Designing a minibinder against an HTH marR-type domain-containing protein

Our target is an HTH marR-type domain-containing protein: MRATVDQLAAWRALYRADSLLFTALNDQLRAGAGIVYAEREVLDALHRGGGRLRMGSLAAELMISRSGTTRLVARMETSGWVRRVSVPEDRRATWAELTDTGRDVLRRAQPIVDVVVAEFFGGHVSTVALRTCAVALSTVAAANLGSG

We start from this binder: SEEEIEDAENNARIALKMAKNAFVLIKDTIKDLFKQKKDIKDAKKSGKLSKAEIKEKEATFITSIFLLGLQIELYFKIKAVHKKAVIKYKKLLQ

Predicted structure:
């Protein structure tokens, strides 16, 4: 089976929009909070997970490899935003834990993310179009989540 | 394996999070539908908008009802994905 014209058009539009938003997020986060988007995503995932997550769980939340997650956490540990810990019930697994400094960085980053996303869409797209887009993309994500 | 068990657990958790997000979108669309219905009623009463402008609001309202249907369909698709992931996780623990 081959990709349709509409599937290719959707893919190219998604790629371009994501790349532009990613660049804008990194630029503004770097300037305003001293952090890049990937690092902000680590802090957010840990916060939502109650302050700490197993490294494998963190990788799944970030939708990146376990090895990539380990490297990212190691860099962030030198910045003092996270730390790697062991827990009594799971001493073989490494956990990533959010520090108080990391919480402060996440707090500073949140309004920057909100503003960048708001400006990116900035009245260019109607609410109905945004919701339709969210439904379509979420449908594709759900269908592919169990694919490995 | 431990990795297979962890992956199944993570898939179940992610699917549950996706379901919660989908439900929020449903609630937001329902709230918006009530607001649109009121806005159309008020616009007809006031006479401040043209017939074309009122027709445009009515078309948006109908489109939003269709979108709500798609959102509900998505929610149940994600719930099915979550259920399947939980079943897989429990089987791996046996």
């Amino acid at each position: 089976m081959r990709a349709t014209v509409d599937q290719l058009a959707a893919w190219r539009a998604l790629y371009r929009a994501d790349s532009l938003l990613f660049t804008a997020l990194n630029d503004q986060l770097r300037a305003g909070a001293g952090i890049v988007y990937a690092e902000r995503e680590v802090l957010d995932a840990l916060h939502r997970g109650g302050g700490r997550l197993r490294m494998g769980s963190l990788a799944a939340e970030l939708m990146i490899s376990r090895s990539g997650t380990t490297r990212l956490v190691a860099r962030m540990e030198t910045s003092g935003w996270v730390r790697r810990v062991s827990v009594p019930e799971d001493r073989r697994a490494t956990w990533a834990e959010l520090t108080d400094t990391g919480r402060d960085v996440l707090r500073r980053a949140q309004p920057i993310v909100d503003v960048v996303v708001a400006e990116f869409f900035g009245g260019h797209v109607s609410t109905v179009a945004l919701r339709t887009c969210a439904v379509a993309l979420s449908t594709v994500a759900a269908a592919n989540l169990g694919s490995g | 394996s431990e990795e297979e068990i962890e992956d199944a657990e993570n898939n179940a958790r992610i699917a549950l999070k996706m379901a919660k997000n989908a439900f929020v979108l449903i609630k937001d669309t329902i709230k918006d539908l009530f607001k649109q219905k009121k806005d159309i009623k008020d616009a007809k009463k006031s006479g401040k908008l043209s017939k074309a402008e009122i027709k445009e609001k009515e078309a948006t309202f109908i489109t939003s009802i269709f979108l709500l249907g798609l959102q509900i369909e998505l929610y149940f698709k994600i719930k099915a994905v979550h259920k399947k992931a939980v079943i897989k996780y429990k089987k791996l623990l046996q």

Every structure and every effect on binding here comes from computation, not experiment.

Our first step makes two replacements in the binder, T29->Y + Q71->M. T29, on helix 1, grazes target R131, and Q71, on helix 2, grazes R131 and V135. Relative to the starting design, our template, the pair is predicted to disfavor complex formation. Y29 now rests against target V128 and R131, and M71 against R131 and T132, while other contacts shift. The new side chains may disturb the fit, but we cannot apportion the blame.

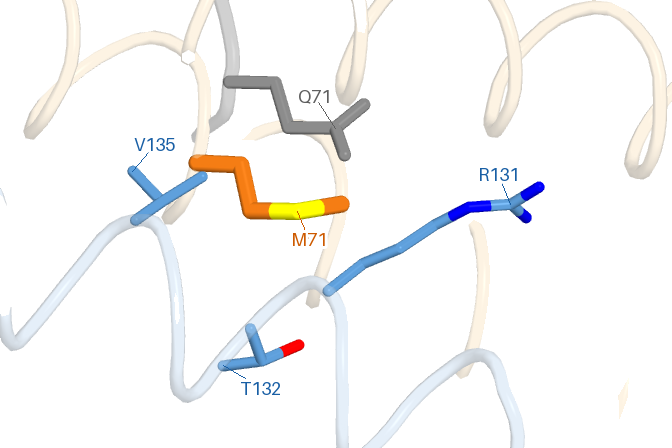
Q71->M beside target R131, T132 and V135, with the old side chain gray, the new one orange and target residues blue. Here and below, any dashes link polar atoms that lie close in one sampled model; the text goes by what most predictions agree on, which may be fewer bonds.

Back on the template, we try Q71->D alone, at the same light contact with target R131 and V135. This binder is expected to engage the target less tightly than the template does. It has no reliable modelled pose, so contacts cannot tell us why. Perhaps the site suits a side chain that is long, polar and neutral.

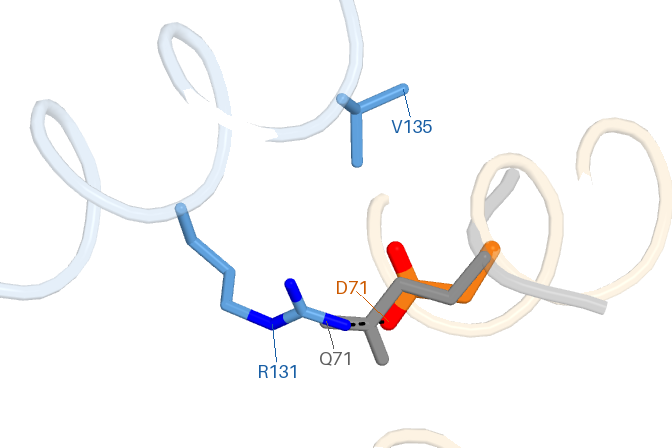
Q71->D beside target R131 and V135.

Next comes N11->T + S64->D. N11, on helix 1, just reaches target L145, and S64, on helix 2, just reaches V128. With both replacements, the complex is predicted to form more readily, and this becomes our template. Each new residue sits more snugly against its partner, and binder A22 and L25 settle onto target V135. Closer packing may explain the gain, though this step cannot separate the two changes.

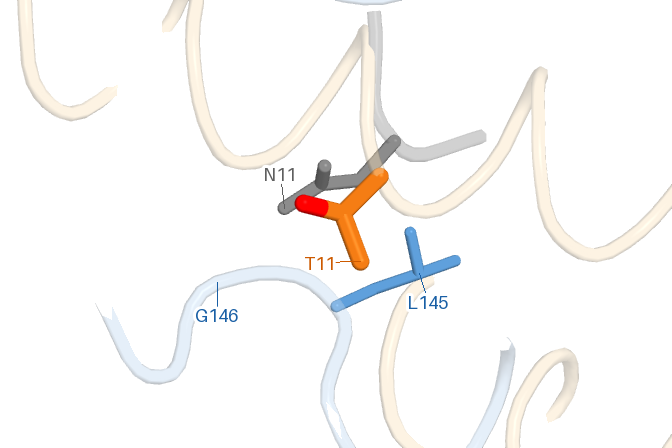
N11->T beside target L145 and G146.

Now take I78->T, on helix 2, where the isoleucine lies against target S138 and T139. Relative to the template, it is computed to strongly disfavor complex formation. T78 only skims target A142. Serine and threonine offer carbon surface as well as hydroxyls, and the larger isoleucine probably covers that surface better.

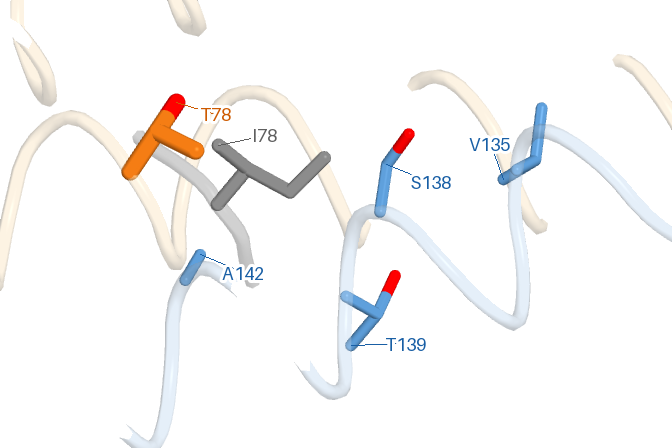
I78->T among target V135, S138, T139 and A142.

On the same helix, L67->T replaces a leucine that touches target V128 and T132. In the prediction, this binder engages the target far less tightly than the template does. Its placement is uncertain, but a short, polar threonine plausibly cannot supply the leucine's hydrophobic reach.

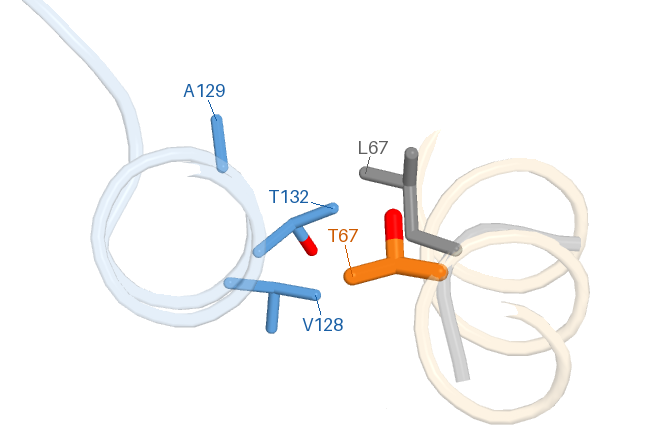
L67->T, laid onto the earlier design's pose, beside target V128, A129 and T132.

The next step is F23->E, on helix 1, where the phenylalanine makes no lasting contact with the target. With this replacement, the complex is expected to form more readily, so we carry it forward. E23 has no lasting partner either, although binder L74 gains a backbone hydrogen bond to target T139. Any effect is presumably indirect, since local contacts do not explain it.

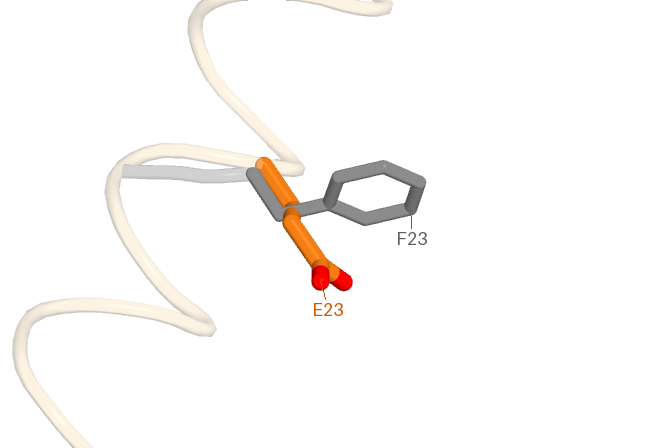
F23->E, with no target residue near enough to draw.

We return to I78, against target S138 and T139, and try I78->F. Compared with the template, this is predicted to weigh heavily against complex formation. No dependable pose emerges. The ring may be too bulky, and together with threonine, it suggests that this site needs both hydrophobicity and a particular size.

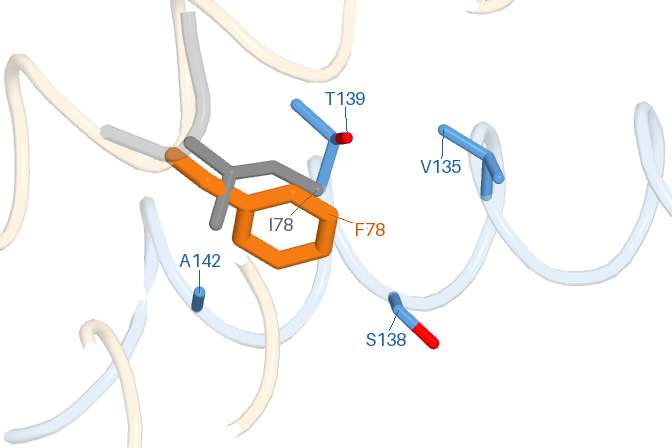
I78->F among target V135, S138, T139 and A142.

On helix 1, L25->M changes a leucine that leans on target R131 and V135. The modelled binder engages the target about as tightly as the template does, and we keep leucine. M25 holds on to target R131 and trades V135 for A134, while binder M18 loses target A141. One sizeable nonpolar chain can apparently stand in for another.

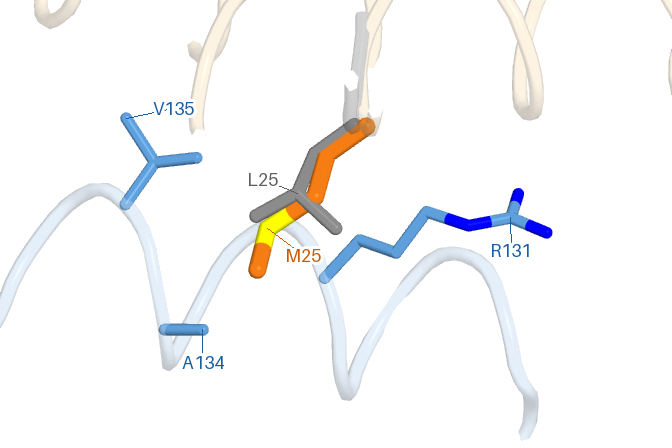
L25->M beside target R131, A134 and V135.

Now L67->T comes up again, in a template where the leucine touches target V128 and A129. The complex is predicted to form far less readily. Once more the binder cannot be placed with confidence, which supports the idea that this patch needs leucine's nonpolar bulk.

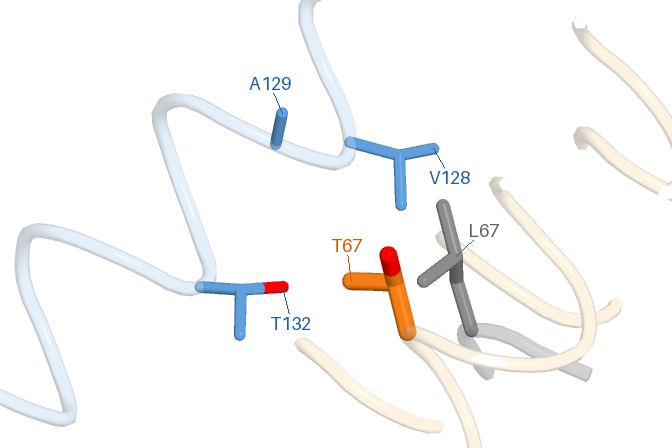
L67->T beside target V128, A129 and T132.

Then we have E2->R + L25->A, both on helix 1. E2 forms a salt bridge with target R92, and L25 covers R131 and V135. Relative to the template, the pair is computed to sharply disfavor complex formation. R2 finds target D90 but sits near the like charge of R92, and A25 keeps R131 but loses V135. Repulsion, lost packing or both could be responsible.

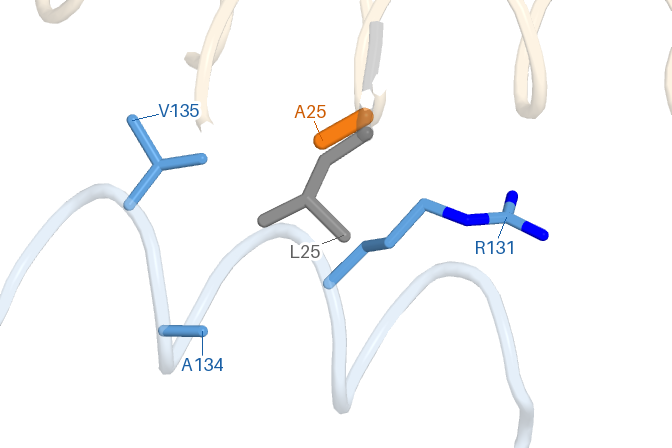
L25->A beside target R131, A134 and V135.

Staying on helix 1, we try E6->K + N10->R. E6 pairs with target R66, while N10 hydrogen bonds to target S57 and the G56 backbone and nestles against S57 and A60. This binder is expected to hold the target far less tightly than the template does. K6 has no steady partner, R10 only brushes target A60, and binder E3 and D7 also lose their salt bridges to target R66. Added positive charge probably disrupts this acidic cluster, though the lost hydrogen bonds may matter too.

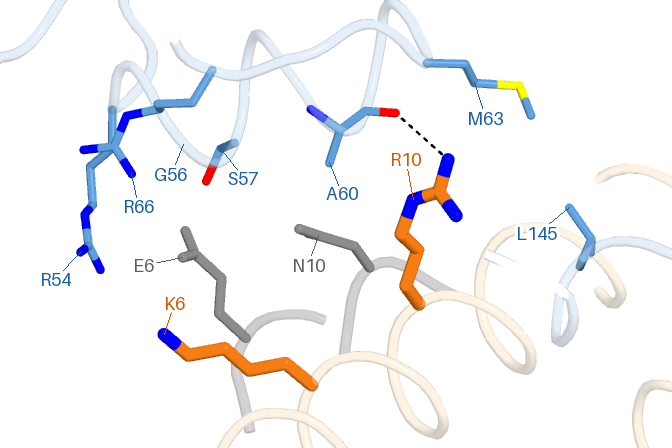
E6->K + N10->R, with target residues including G56, S57, A60 and R66.

With L25->N, we revisit the leucine on target R131 and V135, this time alone. The modelled complex forms much less readily. N25 makes no sustained contact, and binder L74 loses its hydrogen bond to target T139. Since methionine is tolerated, the likely requirement is a nonpolar chain long enough to reach the target helix.

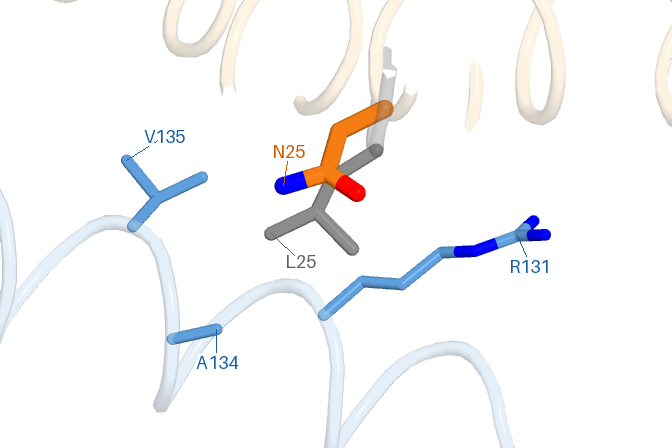
L25->N beside target R131, A134 and V135.

Next, T11->N restores the original residue where threonine touches target L145. Relative to the template, it is predicted to favor complex formation, and we adopt it. N11 also rests on target L145, and binder L67 regains target T132, so the contacts offer only a thin explanation. The result suggests that S64->D drove the earlier joint gain, although the background has since changed.

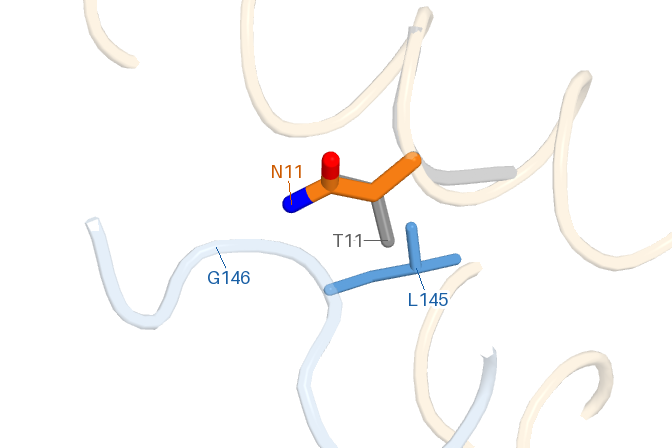
T11->N beside target L145 and G146.

Further along helix 1, D32->P replaces an aspartate salt-bridged to target R131. This binder is computed to engage the target less tightly than the template does. P32 finds no steady partner, and binder L74 loses its bond to target T139, although binder D28 gains a backbone hydrogen bond to target R131. The missing charge probably costs something, and proline may also distort the helix.

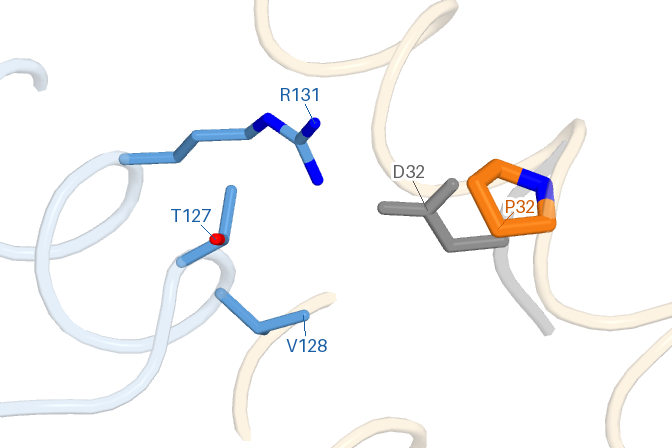
D32->P beside target T127, V128 and R131.

In M18->L, also on helix 1, the methionine lies over target A141 and A142. With leucine, the complex is expected to form about as readily, so the template stays. L18 touches the same two alanines, which suggests that either hydrophobic chain covers them adequately.

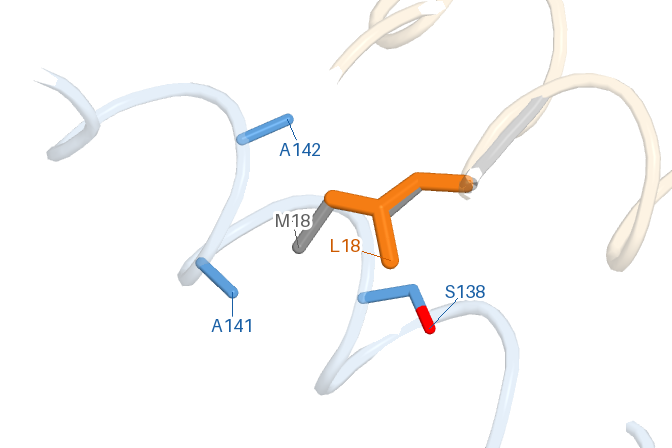
M18->L beside target S138, A141 and A142.

The best design therefore carries F23->E + S64->D, and is predicted to bind far better than the start: SEEEIEDAENNARIALKMAKNAEVLIKDTIKDLFKQKKDIKDAKKSGKLSKAEIKEKEATFITDIFLLGLQIELYFKIKAVHKKAVIKYKKLLQ

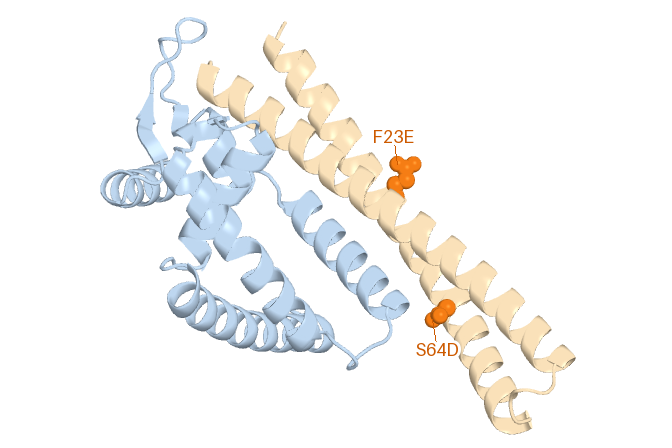
The final complex, with the target pale blue, the binder pale orange and the side chains changed by F23->E + S64->D as orange spheres.

So what does this target want? The predictions favor medium to large aliphatic side chains along the target helix running through V128 to A142: leucine at binder position 67, isoleucine at 78, and leucine or methionine at 18 and 25. Binder L74 also sits on this surface, though no step tests it.

Around that core, they favor keeping the binder's polar partners: E2 for target R92, E3, E6 and D7 for target R66, D32 for target R131, and N10 for target S57. They also prefer binder N11, E23, probably D64, and Q71, which in the final model hydrogen bonds to target T132 and the V128 backbone. They argue against short polar residues at binder positions 25, 67 and 78, phenylalanine at 78, aspartate at 71 and proline at 32. Positive charge early in helix 1 looks unfavorable too, although we see it only in paired replacements.